# Reading a nanobody interface through its variants

Our target is a medium-chain acyl-[acyl-carrier-protein] hydrolase from Streptomyces.

Target sequence: MTQVSAPETWLTLYCLPHAGGSARPYGRLEAAVPQGVRVVPLELPGHGRRLRERPLGDIGQVVTEVIRLMGEGRGRPFALFGHSFGALVGYEATRRLRRLGTPPELLLVSGRNSPVWPLSHDPLHTLPNASFTAGLRRMGGLPEALLAEPAVLHVYLPSIRADLRMVETYAHAHSEPLDMPIAAFAGLQDRLTDPAGMEAWGELTSRPFDLTLLPGGHFFLDEPEFRTALADRLGRIGPPAVAVPGGTTAELPEDEICREGTSSPP

Starting nanobody: EVQLVESGGGLVQAGGSLRLSCAASGFTVPNELMGWYRQAPGKQRVVVASILLTDITVYPDSVKGRFTISRDNAKNTVYLQMNSLKPEDTAVYYCAKYDIWDGGRRHWGQGTQVTVSS

Backbone model:
């Protein structure tokens, strides 16, 4: 008797990096996600392996590129995960994907207050390189190793500046709440977020919202607690129920609580 | 497990050349930021070459034009070509990978001694 032993992919997780960051490190999340979840990091112009390309300067153009990179994959079940700048991109991509009739199952956001929350710092993107770098250092928005190597940091500065310009000039256009769940993650030591600003993500959906606070600073994604929380949250989507003889695959969640889609401003 | 093993050090006369190698395991070299560092006796460890994901290379002024970092992806190996060596280049040379996911921590090799005689 021939056995089929490899589980099929039941969800694709598209990952959107922080400002100036490459997509490749996000591929490491595949070791942490449930079996059958494929992790697909998305690389933007001016970042990572595309560093020689000119960075995009408009969030609408970034969303267009994100959707292009997804290609036919948006016809299958997927989630979007965005960290920092990537959270903003993920939100705007979700808005457009919903209008296109191909929404994600779940929007996951980390390391950035809600788009409806005031920016937590004075704008940096117009400053000369030295002041710009100093500002990023004060916020904890750059890895310490990059700060220690100014010549390497200088190569990345154009992309970091382009991404921050989009963050710092962003104005949220009023629209109906999204109609899929939002899961949010924040580091307890992250100077760029606070619990109230993260809770405000809940205002952007009519479906369940949850926030997980974790140890770590702005770059908390390597913390074991984050990896566990991400796996648990994706596991709640679970494989689609299939009609198999003699089995039940339904989760038994605390589902009377999962419908909390209300905003929670302080 | 991440491992980095440097080799190719030795004694060389001023004006001479050496090529250092860094054999990597536990990760794929072209997917990481890689660098060469050196530590002279009584000094702090400092960067002398970096290679980025797009093969962009970066050097401090003290070695620019004399040192070249490169990689061979088929061998999972990073190289440092050192030309026109000077006695002040005498140091232990370390290969490192730079991991943004790990708080930007560098993973170091054990180092290889380079001695430049006057």

All the structures and binding effects we discuss are computed predictions, and experiments might tell a different story.

## The middle of CDR3

We begin with W101R, numbering each chain sequentially. In the starting design, our first template, the nanobody's Trp101 lies against the target's Pro25, Tyr26, Arg28, Leu29, Leu221 and Asp222, and hydrogen-bonds to the Pro25 backbone. The variant ranks far lower and cannot be placed reliably on the target. Arginine probably sacrifices the ring's broad packing while bringing positive charge close to Arg28.

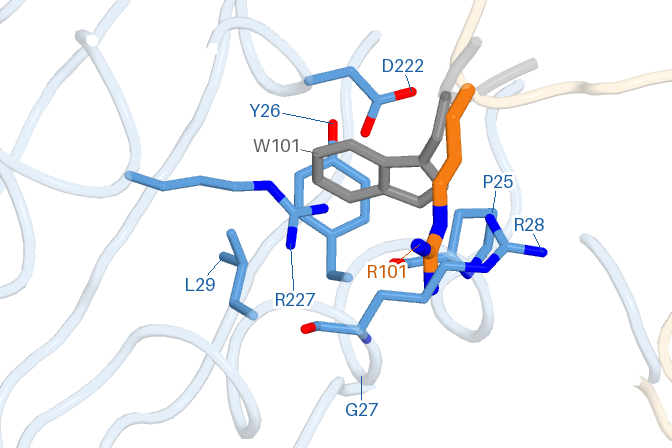
W101R overlaid on the template's pose near target Pro25, Tyr26 and Arg28, with the old side chain gray, the new one orange and target residues blue. Here and below, any dashes link polar atoms that lie close in one sampled model; some don't hold up in repeat predictions, and the text doesn't count them.

Now pair W101R with S50K in CDR2, where Ser50 only grazes the target's Glu149 and Val152. This variant also ranks far lower, with an uncertain pose. Losing the tryptophan could explain that alone, so we learn little about the lysine.

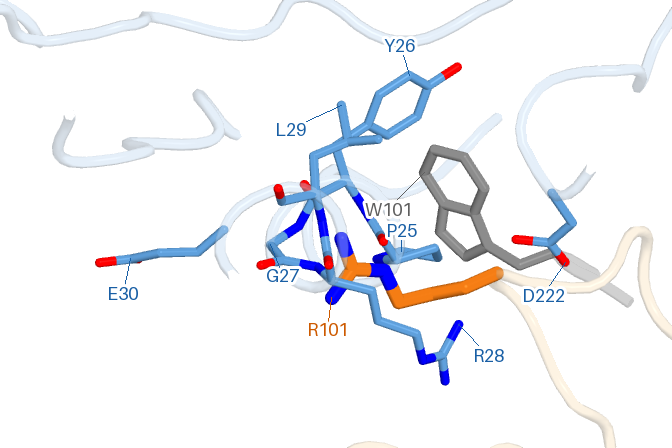
W101R from the double variant, overlaid on the template's pose beside target Pro25, Arg28 and Asp222.

## CDR2 and its surroundings

Consider I56E. The nanobody's Ile56 rests on the target's Leu51, Arg52 and Val155. With glutamate there, the design ranks lower, and no dependable pose emerges. You might expect a salt bridge to Arg52, but a charge next to leucine and valine likely costs more than it returns.

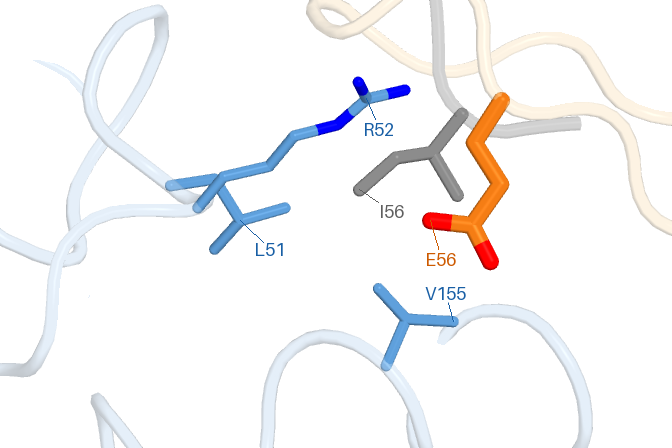
I56E beside target Leu51, Arg52 and Val155.

What about I56Y, which offers the same patch an aromatic ring? It ranks far lower. Without a trustworthy pose we can only infer the reason, but tyrosine may be too bulky for the space isoleucine fills.

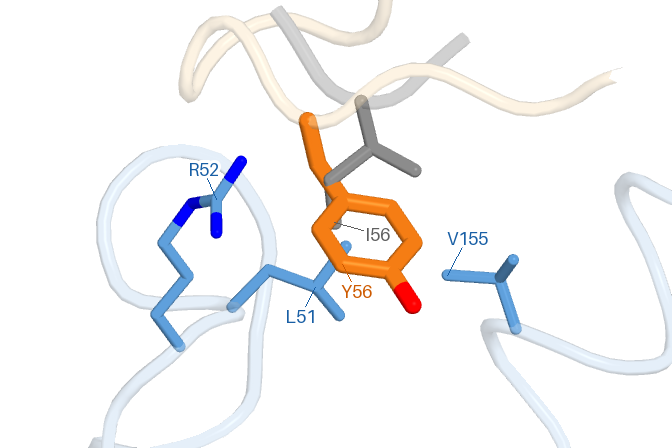
I56Y with target Leu51, Arg52 and Val155.

Next come L52V and, in CDR3, G103Y. Leu52 packs against the target's Val155 and Tyr156, while Gly103 just brushes its Glu144 and Asp222. The pair ranks lower and leaves the binding geometry unresolved. Valine may fall short of the hydrophobic surface, or the loop may need glycine's small size and flexibility; we cannot separate the two.

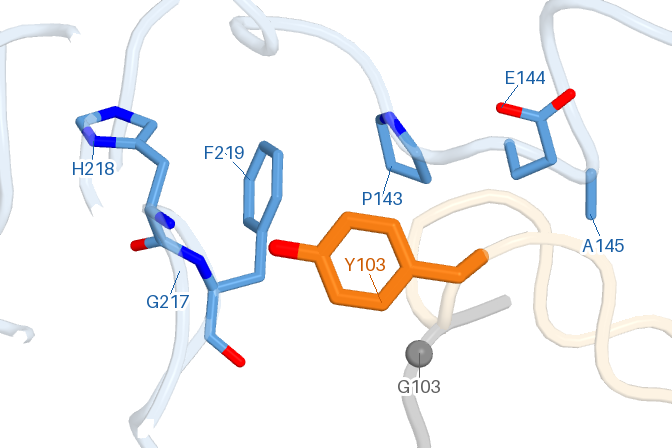
G103Y overlaid on the template's pose near target Pro143, Glu144 and Phe219.

T54A trims a threonine that touches the target's Arg49 and Leu51 and makes a backbone hydrogen bond to its Arg52. This variant ranks far higher and becomes the template. Ala54 keeps the bond but gives up that packing, and backbone bonds from nanobody Pro30 to Arg49 and from nanobody Asp102 to Asp222 also disappear. Those losses do not explain the gain. Perhaps a smaller side chain lets CDR2 settle with less strain.

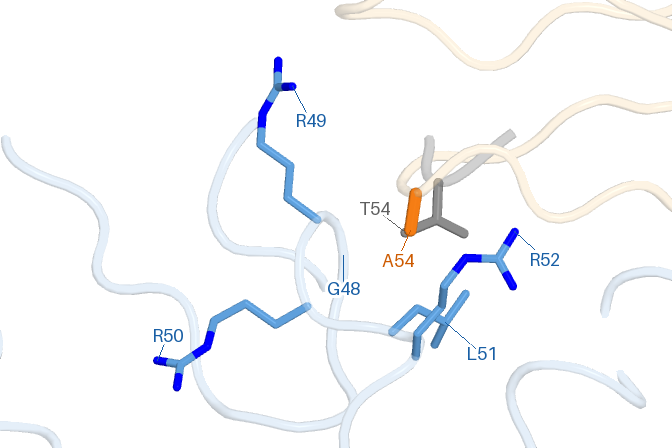
T54A alongside the target loop from Gly48 to Arg52.

With alanine in place, I56V shortens the isoleucine on target Leu51, Arg52 and Val155. The ranking is essentially unchanged, so we keep Ile56. Valine no longer reaches Val155, but the nanobody's Leu52 picks up Leu51, and its Pro30 regains the bond to Arg49. A smaller aliphatic residue seems acceptable here.

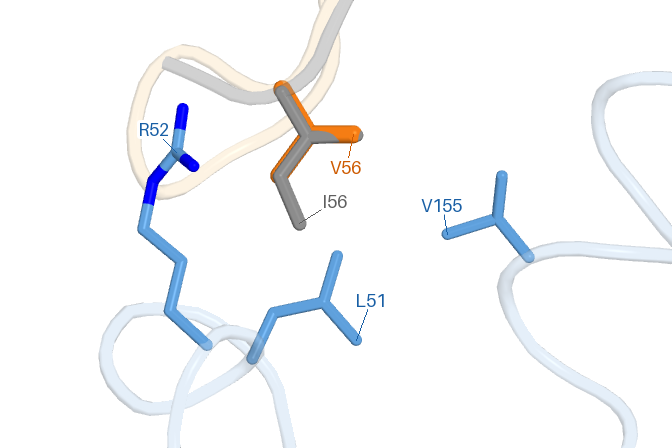
I56V facing target Leu51, Arg52 and Val155.

## CDR1, CDR2 and the target's Gly48–Arg52 loop

Take P30K and L53I together. Pro30 sits at the edge of the target's Arg49, and Leu53 lies against both Gly48 and Arg49. The result ranks lower. Ile53 keeps the same partners, Lys30 finds no lasting contact, and the nanobody's Asn31 loses its backbone bond to target Arg24. A shift in CDR1 may contribute, though either substitution could be responsible.

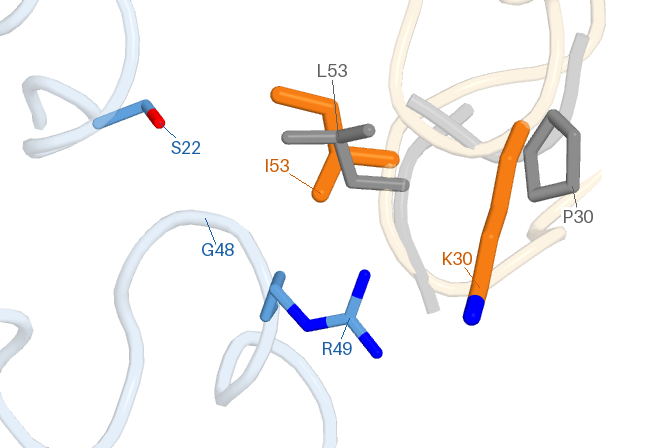
L53I and P30K with target Ser22, Gly48 and Arg49.

D55S replaces an aspartate whose backbone hydrogen-bonds to the target's Arg52. It ranks level with the template, and Asp55 stays. Serine hardly reaches Arg52. Meanwhile, nanobody Asn31 trades its backbone bond to Arg24 for another hydrogen bond to that residue, and framework Tyr37 gains packing on target Glu149. These small changes may cancel out.

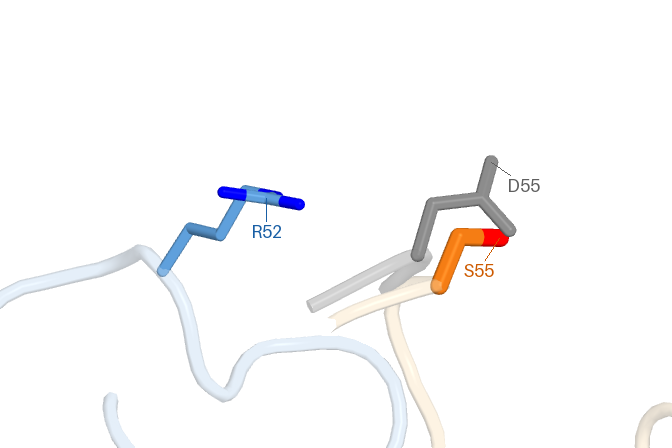
D55S next to target Arg52.

Here is a substitution in each CDR: P30R, L53P and R106Y. Pro30 skims target Arg49, Leu53 covers Gly48 and Arg49, and Arg106 forms a salt bridge with target Glu149. The combination ranks higher, and all three enter the template.

Arg30 only brushes target Arg24, Pro53 rests on Gly48, and Tyr106 hydrogen-bonds to Glu149. The nanobody's Asn31 loses its Arg24 contacts and now packs against Arg49 instead of hydrogen-bonding to it, while its Leu33 reaches target Val152. Proline may steady CDR2, and the added hydrophobic contact may help, but no single substitution can claim the gain.

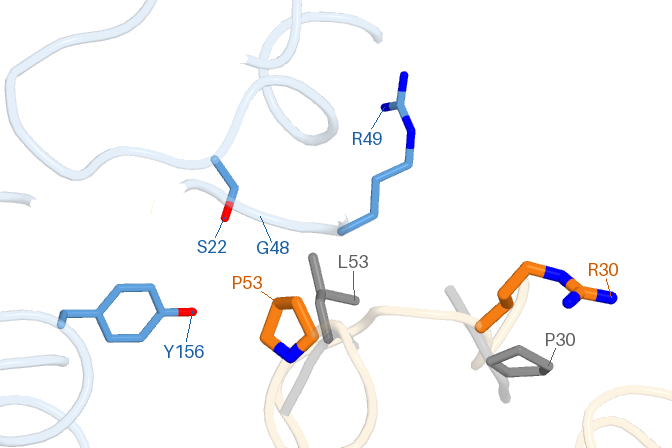
L53P and P30R with target Ser22, Gly48, Arg49 and Tyr156.

We return to position 54 with A54L. Alanine now packs against target Arg52 as well as bonding to it through the backbone. Leucine ranks lower. It keeps those contacts and adds Arg49, but the nanobody's Asn31 comes off Arg49 and its Pro53 comes off Gly48. Taken with the threonine result, this suggests that extra bulk here crowds the neighbors.

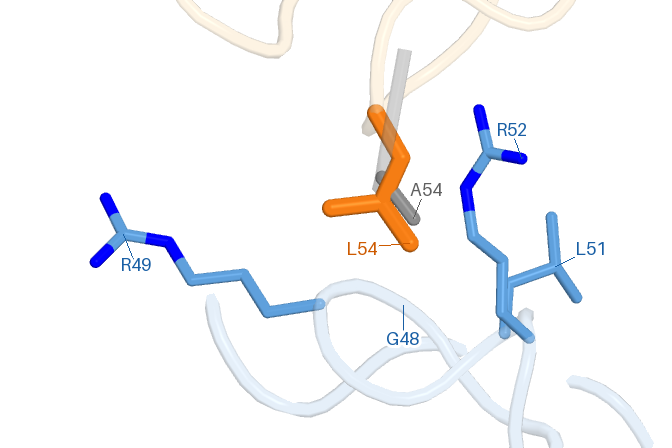
A54L among target Gly48, Arg49, Leu51 and Arg52.

## CDR3 and the flanking contacts

Now look at Y98I with D102H. Tyr98 packs against and hydrogen-bonds to the target's Glu149, and Asp102 sits near the target's similarly charged Asp222. Together they rank higher, giving us a new template. Ile98 has no persistent target contact, whereas His102 settles against Pro25, Tyr26, Leu221 and Asp222. Better packing and less repulsion are plausible reasons, but removing the tyrosine could equally help the loop rearrange.

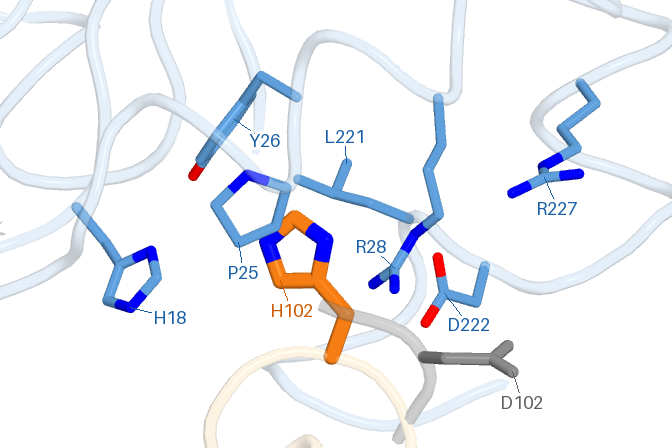
D102H surrounded by target Pro25, Tyr26, Leu221 and Asp222.

What happens with a run of phenylalanines, I100F, W101F and H102F? In this template Ile100 touches the target's Ala145, Leu146 and Tyr156, and His102 sits as just described. Trp101 has different partners than at the start: His18, Gly20, Gly21, Pro143 and Leu146. The variant ranks about the same and is not carried forward.

Phe100 exchanges Tyr156 for Glu149 and Val152. Phe101 meets His18, Gly21, Leu146 and Tyr156, and Phe102 keeps histidine's partners. This surface apparently accepts more than one arrangement of large side chains.

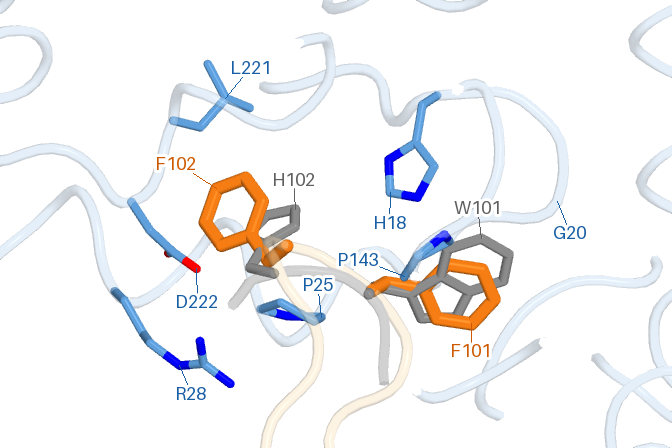
W101F and H102F near target His18, Gly20, Pro25, Pro143 and Leu221.

Suppose we leave Ile100 alone and make only W101F and H102F, starting from those same contacts. Again the ranking holds steady, and so does the template. Phe101 now lies against target His18, Pro25 and Tyr26, and Phe102 against Pro25, Leu221 and Asp222. An aromatic ring at 101 may matter more than tryptophan specifically.

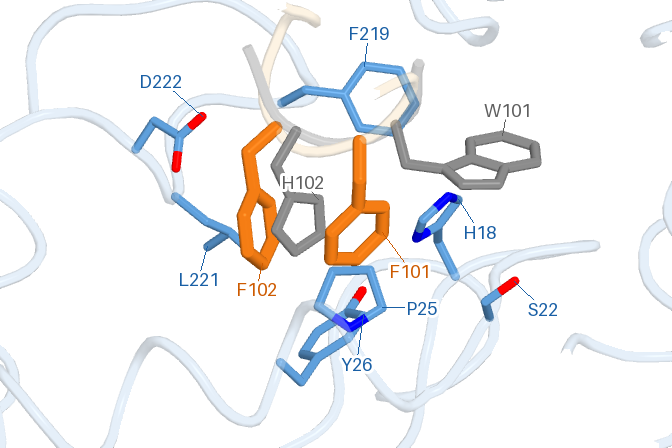
W101F and H102F with target His18, Pro25, Tyr26, Leu221 and Asp222.

Over in CDR1, R30K changes an arginine that scarcely meets target Arg24. There is no appreciable change in rank, and Arg30 remains. Lysine makes the same glancing contact, which suggests that neither side chain contributes much directly.

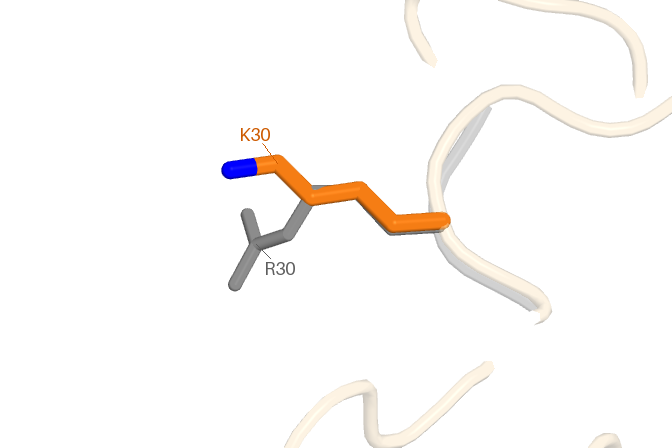
R30K, with no target residue near enough to be drawn.

Next we combine V58L with H102D. Val58 touches the target's Ala151, while His102 lies on Pro25, Tyr26, Leu221 and Asp222. This variant ranks on a par with the template, which we keep. Leu58 extends to target Val152 and Val155, although nanobody Ile56 loses Val155. Asp102 is still near Asp222, but it packs against Pro25 and Arg28 and forms a salt bridge with the latter, possibly offsetting the repulsion.

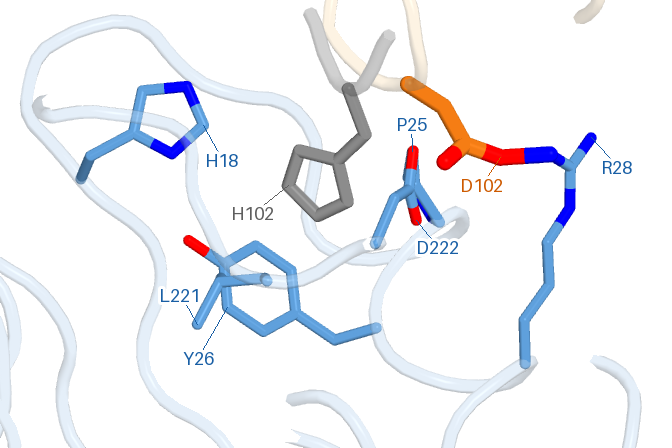
H102D near target Pro25, Arg28 and Asp222.

H102D can also be paired with I56V, changing that same histidine and the isoleucine on target Leu51, Arg52 and Val155. The ranking is much the same, and neither substitution is kept. Val56 retains its partners, and Asp102 again bridges to target Arg28, while nanobody Asp99 loses its own bridge there. Since aspartate is tolerated in both pairings, we should be wary of crediting histidine alone for the earlier gain.

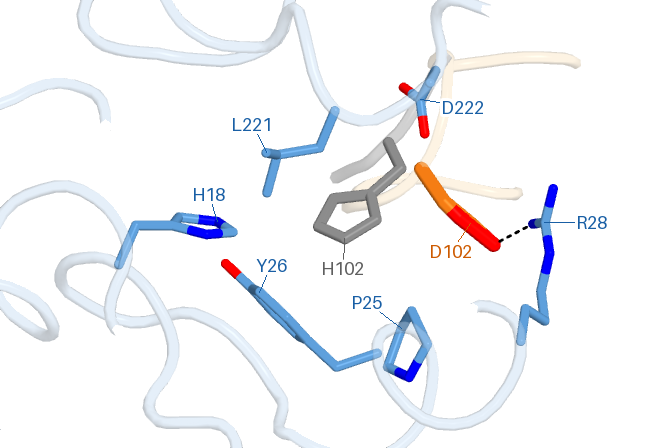
H102D in the variant carrying I56V, with target Pro25, Tyr26, Arg28 and Asp222.

## The whole interface

The best design carries P30R, L53P, T54A, Y98I, D102H and R106Y. It ranks far higher than the start, and its interface is predicted with confidence.

Its sequence: EVQLVESGGGLVQAGGSLRLSCAASGFTVRNELMGWYRQAPGKQRVVVASILPADITVYPDSVKGRFTISRDNAKNTVYLQMNSLKPEDTAVYYCAKIDIWHGGRYHWGQGTQVTVSS

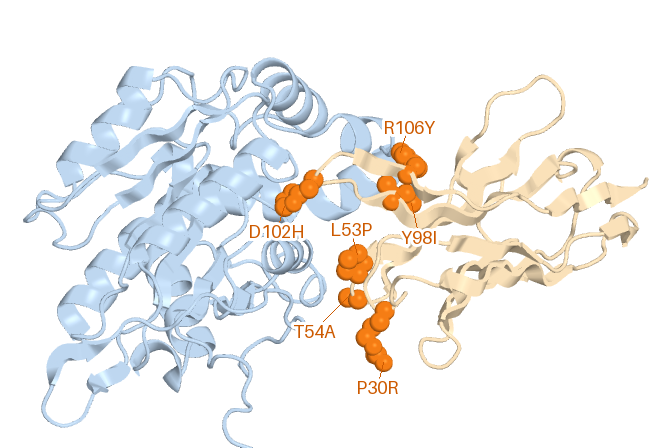
The whole complex, with the target pale blue, the nanobody pale orange and side chains that differ from the start as orange spheres.

So what does this target want from a binder? In CDR2, the predictions favor a small residue at 54, the clearest single gain, with the backbone at 54 and 55 hydrogen-bonding to target Arg52. Aliphatic side chains at nanobody positions 52, 56 and 58 cover the target's Leu51, Ala151, Val152, Val155 and Tyr156.

In CDR3, they favor a hydrophobic residue at 100 and an aromatic one at 101, while 102 accepts histidine, phenylalanine or aspartate in the combinations tried. Around that core, the nanobody's acidic Glu32 and Asp99 pair with target Arg24 and Arg28, and its Tyr37 and Tyr106 hydrogen-bond to Glu149. None of these polar contacts is tested alone, and Pro53 and Ile98 likewise earn their places only in combination.

For predicted binding, the things to avoid are arginine at 101, glutamate or tyrosine at 56, and threonine or leucine at 54, along with the pairings of L52V with G103Y and P30K with L53I.